Designing a small helical binder for a C2 domain

The target is a C2 domain-containing protein from Pancrustacea: MSRENSLGEILFSLSYLPTAERLTVVIVKARNLQFAGPSGDPYVKVYLLRNGKKVHKKKTQSKRNETCPIFNEAMIFSVPNNALQGLEVRVTVADSSGVIGHVIVGGAAAGKALSHWTQMLASLRKPVAMWHPLLQPQHLP

The starting design is a 63-residue minibinder: MKKKKSKKELLKEIAEIIKALAKHYATDIKDFIKDGDKEDEEDFIEEFLNNAEMLIKIHIEGR

Co-folded model of the target and the binder:
């Protein structure tokens, strides 16, 4: 579909440390971003959603006029082991003009987003990094 | 094909990766150090090192 690579892609890692009850998202880089407007100053927002409600938010610094920005920013969240089942991680790339696109990973996801979540759980304590195509908010599977 | 980076450029990139990662971890590590839980401290250090290794491999190997 034209949407898969039309908004760009985001590379991030997931890791979960069950003893510390710590979920870590590292926003590594993006590529081929289609800016939402003329300013071209992308940044990444990460929301944790538990049972559909936003419970945490973190964001990266903005990068000026970069369609392939490098972030290398860690986002560390306290997540109890029993909260993982209902957890979603929404990774949104935006600029000052609006949202460029996003991806949601979690147990209720499909395709690559579910594979990423599943591999994180299978490889506890070690980060798993994957590229994801950015999708418009209303078109996620 | 991507241009080959000099050794000096690679070392600078590695240093910047470590500095950026440490900055974010330093904000959160204060909470664990204050609690005095040695197992959490060791896990935090291991997690930092695993993420640093991952980032270095991604940027050097061109993933």
């Amino acid at each position: 579909m034209s949407r898969e690579n039309s908004l760009g892609e985001i590379l991030f890692s997931l890791s979960y440390l069950p003893t510390a009850e710590r979920l870590t998202v590292v926003i590594v880089k993006a590529r081929n971003l289609q800016f939402a407007g003329p300013s071209g100053d992308p940044y990444v927002k990460v929301y944790l959603l538990r049972n559909g409600k936003k419970v945490h938010k973190k964001k990266t610094q903005s990068k000026r006029n970069e369609t392939c920005p490098i972030f290398n920013e860690a986002m560390i969240f306290s997540v109890p082991n029993n909260a993982l089942q209902g957890l979603e991680v929404r990774v949104t790339v935006a600029d000052s003009s609006g949202v460029i696109g996003h991806v949601i990973v979690g147990g209720a996801a499909a395709g690559k987003a579910l594979s990423h979540w599943t591999q994180m759980l299978a490889s506890l304590r070690k980060p798993v990094a994957m590229w994801h195509p950015l999708l418009q908010p209303q078109h996620l599977p | 094909m991507k241009k080959k980076k000099s050794k000096k450029e690679l070392l600078k990139e590695i240093a910047e990766i470590i500095k950026a990662l440490a900055k974010h971890y330093a904000t959160d590590i204060k909470d664990f150090i204050k609690d005095g839980d040695k197992e959490d401290e060791e896990d935090f250090i291991e997690e930092f090192l695993n993420n640093a290794e991952m980032l270095i491999k991604i940027h050097i190997e061109g993933r």

The site is a face of the target's beta sheet, with hydrophobic Leu11, Leu17, Val26, Val28 and Ile76 among polar Ser13, Ser15, Arg22 and Asn72. Its bordering loops supply Thr19, Ala20, Arg125 and Pro127, and the binder lays two helices across it. All structures and binding outcomes here are computed, with nothing measured at the bench.

Each round mutates the parent sequence, meaning the best design so far, which changes only when a variant beats it.

Should a variant with N50A and R63I bind worse than the parent sequence? No, it is predicted to bind about the same, so the parent stays. Ala50, on the second helix, gives up a hydrogen bond to the target's Arg125 backbone but still rests on Pro127. At the binder's tail, Ile63 keeps the bond to the target's Lys29, which uses the binder's backbone.

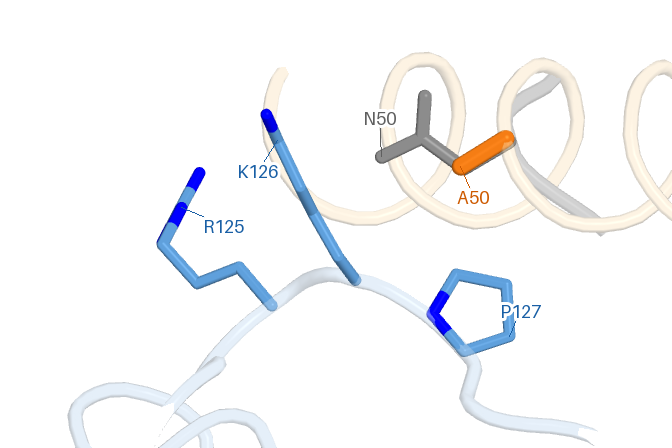
N50A near the target's Arg125 and Pro127, with the old side chain gray, the new one orange and target residues blue. Only one of the repeated predictions is pictured each time, with dashes for its possible hydrogen bonds; a bond that most other predictions lack is treated as absent in the text.

Suppose L21M, I58D and R63V were present. Would the binder be poorer? Yes, it is predicted to be, and the model cannot place it with confidence. Ile58 ordinarily sits against the target's Leu11 and Val28, so a charge on that greasy patch is a plausible cause.

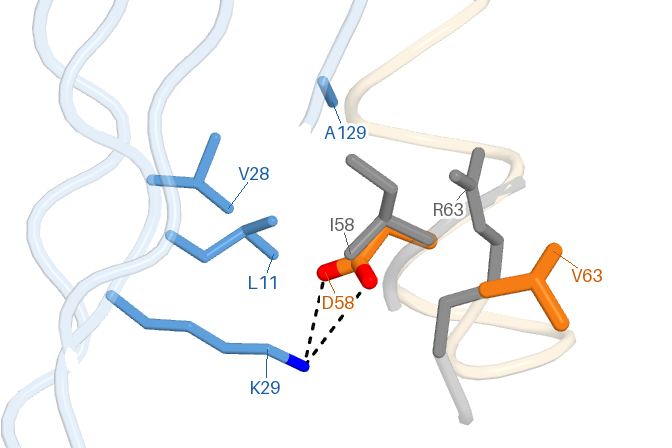
I58D and R63V near the target's Leu11, Val28 and Lys29.

Do L21R, D28E and I58L leave binding unchanged? No, predicted binding falls sharply, again without a reliable pose. Leu21 only grazes the target's Asn72 and Ala74, but an arginine there may be hard to accommodate between the proteins. The two milder substitutions could also contribute.

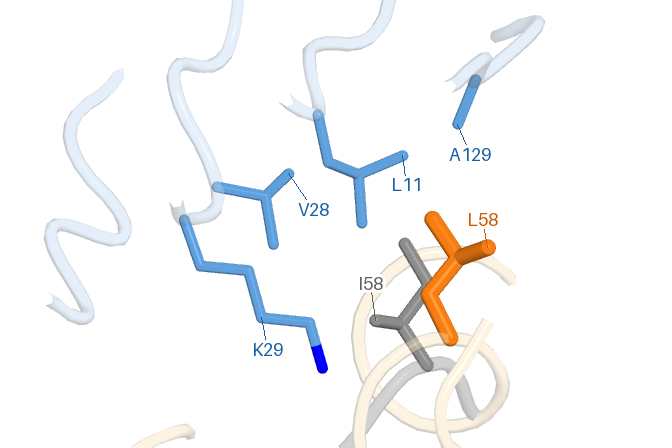
I58L beside the target's Leu11 and Val28.

Should D43E, E47N and N50A weaken binding? No, the prediction improves, and this becomes the parent sequence. The longer Glu43 keeps its salt bridge to the target's Arg125 and adds hydrogen bonds to the backbone of Thr19 and Ala20. Asn47 trades the target's Arg22 and Thr24 for bonds to Ser15 and the Arg125 backbone, the latter previously held by Asn50. Since N50A appeared in a neutral round, the other two are the likelier contributors.

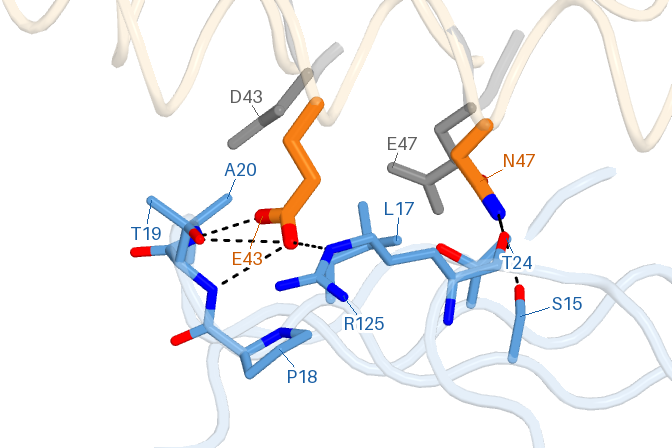
D43E and E47N among the target's Ser15, Thr19, Ala20 and Arg125.

Would L21F, E43Q and R63H make a poorer binder? Yes, according to the model. Phe21 gains packing on the target's Val26 and Ala74, but neutral Gln43 loses the Arg125 salt bridge and a hydrogen bond to Thr19. The missing charge may outweigh the extra packing.

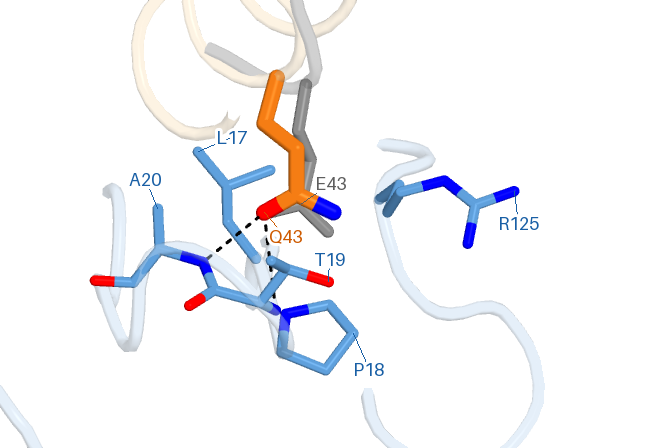
E43Q beside the target's Thr19 and Arg125.

Is binding unchanged by E39D and D40E? No, it is predicted to rise, and both mutations are carried forward. Asp39 still just brushes the target's Thr19, and Glu40 lies against Thr19 and Ala20 as the aspartate did. These contacts do not explain the gain.

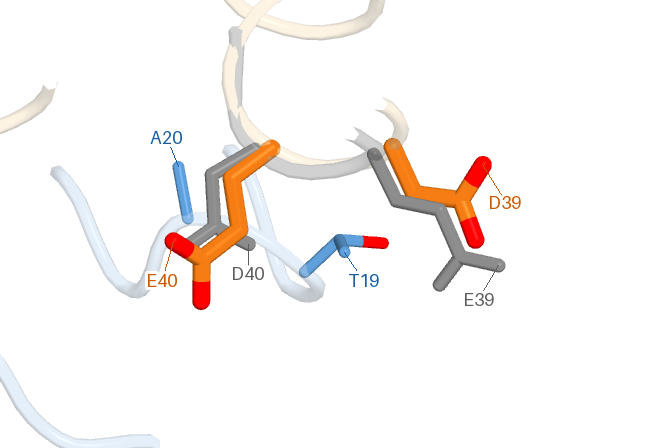
D40E and E39D near the target's Thr19 and Ala20.

Should we expect weaker binding with A20G and N47H? Yes, the variant is predicted to trail its parent. His47 keeps the bond to the target's Ser15 but loses the one to the Arg125 backbone, while the binder's Asn51 lets go of Ser13. Glycine may also loosen the first helix.

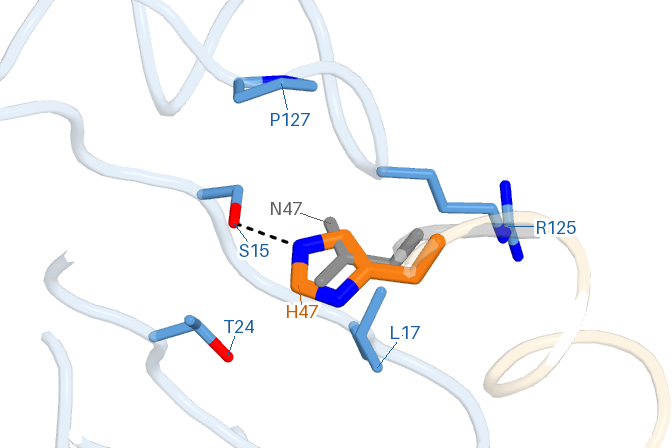
N47H among the target's Ser15, Leu17, Thr24 and Arg125.

Suppose the binder carried L21Q and N51T. Would it be poorer? Yes, computed binding drops. Leu21 packs on the target's Val26 in this parent, whereas Gln21 finds no lasting partner. The shorter Thr51 loses the hydrogen bond to Ser13 and hardly reaches Val26 or Pro127. Together they seem to leave the middle of the sheet less well covered.

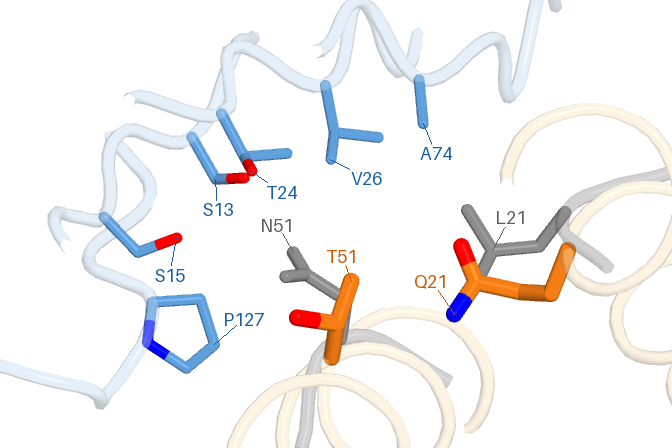
N51T and L21Q around the target's Ser13, Val26 and Pro127.

Do N51T, H59E and R63I leave binding where it is? Yes, roughly, in the prediction, and the parent stays. Thr51 again loses the target's Ser13, and Glu59 gives up histidine's contact with Ile70 and its bond to Asn72. Ile63 gains a backbone bond to Lys29, which may compensate, or the lost contacts may matter little.

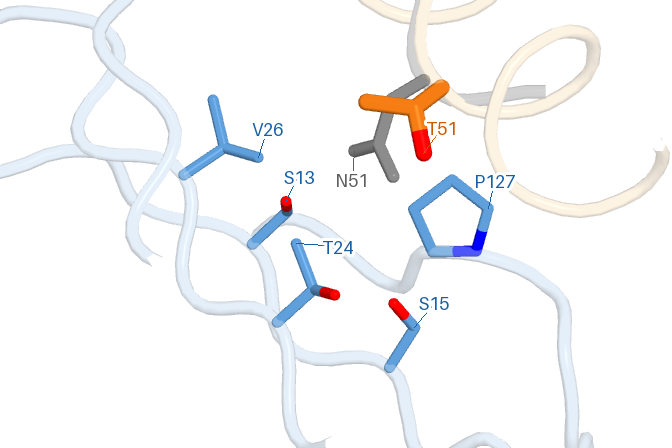
N51T near the target's Ser13, Val26 and Pro127.

Should F44Y, A50W and L55Y bind worse than the parent? Yes, far worse, the model predicts. Tyr44 still meets the target's Ile76, Trp50 spreads across Arg125, Lys126 and Pro127, and Tyr55 loses leucine's contact with Val26. These larger side chains may keep the second helix from seating properly.

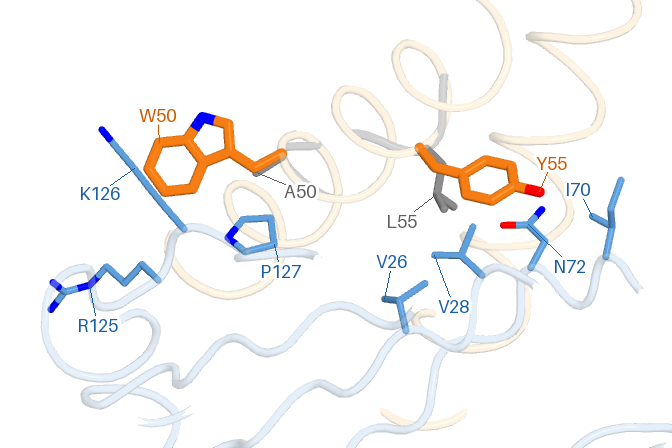
L55Y and A50W near the target's Val26, Val28 and Pro127.

Would adding D39M and A50Q make the binder poorer? Yes, predicted binding declines. Met39 loses the faint contact with the target's Thr19, while Gln50 touches Lys126 as well as Pro127. Elsewhere, binder Leu21 and Phe44 come away from Val26 and Ile76, so extra reach at position 50 may cost packing farther off.

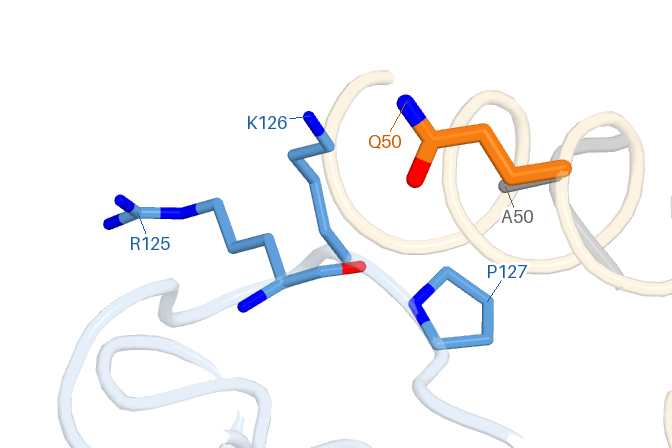
A50Q beside the target's Lys126 and Pro127.

Does binding stay the same with Y25L, E43Q and L55V? No, it is expected to fall. The smaller Leu25 loses the target's Ala74 and scarcely meets Ile76, and Val55 only skims Val26, Val28 and Asn72. Gln43 keeps its hydrogen bonds but lacks the salt bridge. Any of the three could be responsible.

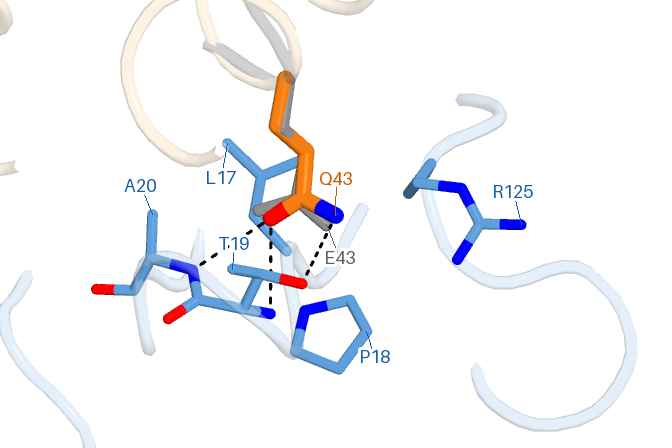
E43Q near the target's Thr19, Ala20 and Arg125.

Are I17T and M54Y likely to weaken binding? Yes, in the model they do. The binder's Thr17 gains a hydrogen bond to the target's Asn72, but Tyr54 keeps only Ala129, losing methionine's contacts with Ser13 and Pro127. A flexible chain probably follows this surface better than a rigid ring.

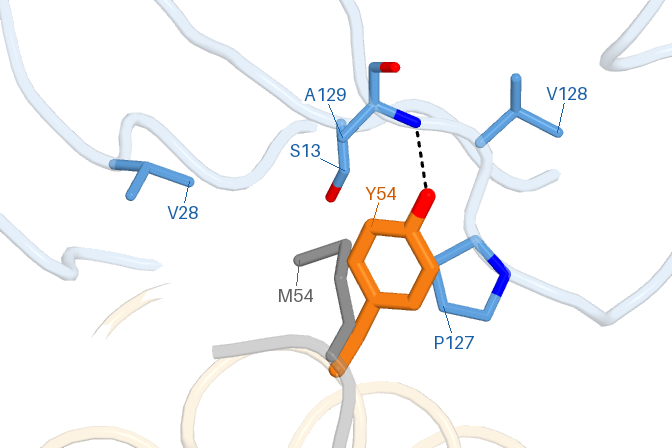
M54Y near the target's Ser13, Pro127 and Ala129.

Suppose we had I17S, D39S and E43Q. Would that be a poorer binder? Yes, by prediction. Binder Ser17 bonds to the target's Asn72, Ser39 stays at the fringe of Thr19, and Gln43 again lacks the Arg125 salt bridge. All three variants containing E43Q have fared worse, which suggests the charge matters, although none tests it alone.

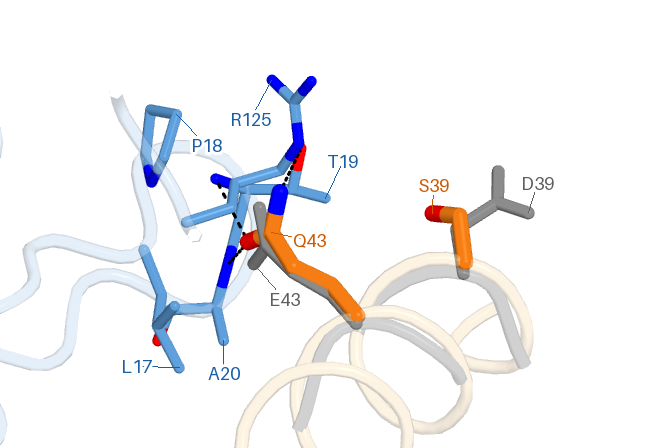
E43Q and D39S near the target's Thr19 and Arg125.

Do A20T, F44L and R63I leave binding unchanged? No, predicted binding goes up, giving a new parent sequence. The binder's Thr20 lightly touches the target's Phe71 as well as Asn72, and Leu44 exchanges packing on Ile76 for glancing contact with Leu17 and Ile76. Ile63 stays marginally near Lys29. Such light contacts offer no clear explanation.

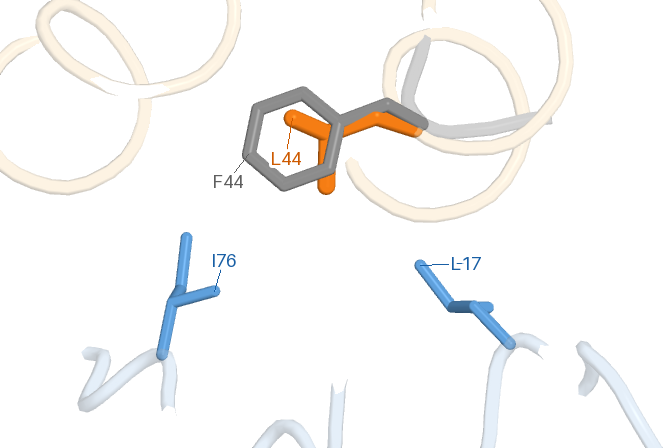
F44L between the target's Leu17 and Ile76.

Should L21Q and A52I bind worse than this parent? No, they are predicted to do about as well, and neither is kept. Gln21 leaves the target's Val26 but now bonds to the Asn72 backbone, while position 52 makes no stable target contact either way. Finding a partner may be why glutamine is tolerated this time.

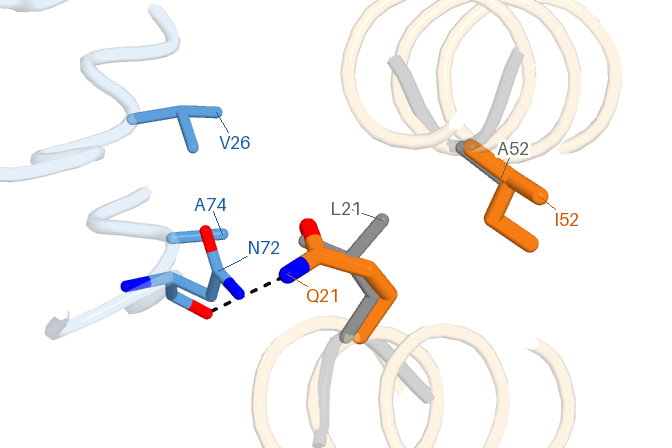
L21Q and A52I, with the target's Val26, Asn72 and Ala74.

Would H24W, L44K and N47Q give a poorer binder? Yes, a much poorer one in the prediction. Lys44 puts a positive charge beside the target's Arg22, where repulsion is likely. Trp24 loses histidine's bond to the Ala74 backbone, and Gln47 gains one to the target's Thr24 but loses the Arg125 backbone.

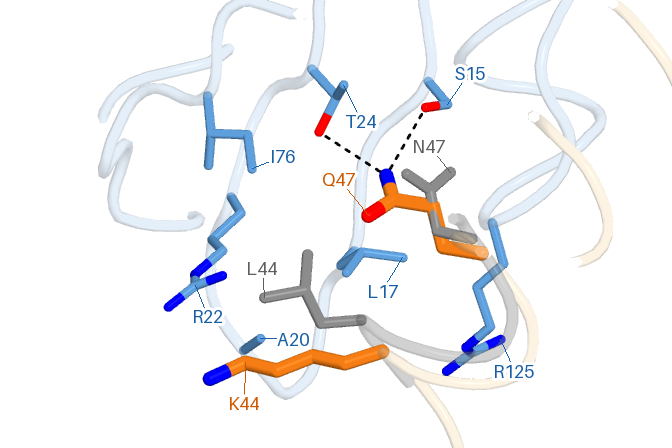
N47Q and L44K near the target's Ser15, Arg22, Thr24 and Arg125.

The best design carries A20T, E39D, D40E, D43E, F44L, E47N, N50A and R63I. It has a confidently modelled interface and is predicted to bind far better than the start: MKKKKSKKELLKEIAEIIKTLAKHYATDIKDFIKDGDKDEEEELIENFLANAEMLIKIHIEGI

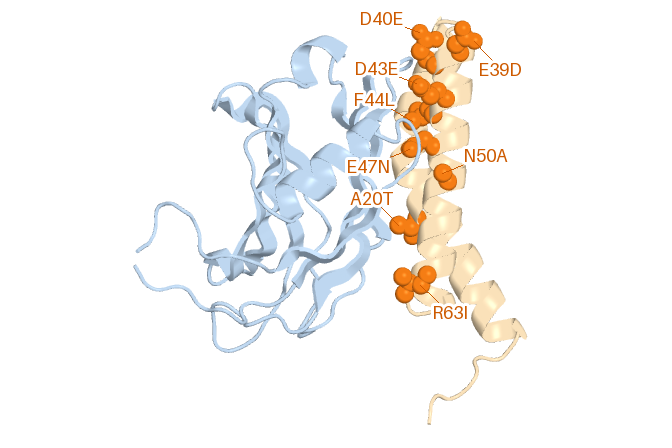
The final complex, with the target pale blue, the binder pale orange and side chains that differ from the start as orange spheres.

For this target, the predictions favor a polar anchor beside a hydrophobic strip. Binder Glu43 supplies the charge and reach to engage Arg125 and the Thr19 loop, with Glu40 alongside, while compact Asn47 links Ser15 to the Arg125 backbone. A small Ala50 suits Pro127. Binder Met54, Leu55 and Ile58 provide medium-sized nonpolar chains for the target's Pro127, Val26, Val28 and Leu11. On the first helix, His24 bonds to the target's Ala74 backbone and aromatic Tyr25 covers Ala74 and Ile76.

The predictions argue against removing the charge at binder position 43, adding a positive one at 21 or 44, putting an acid at 58, or crowding 50, 54 and 55 with large rings. Position 63 appears more forgiving. Every mutation was tried in company, so these preferences remain inferences.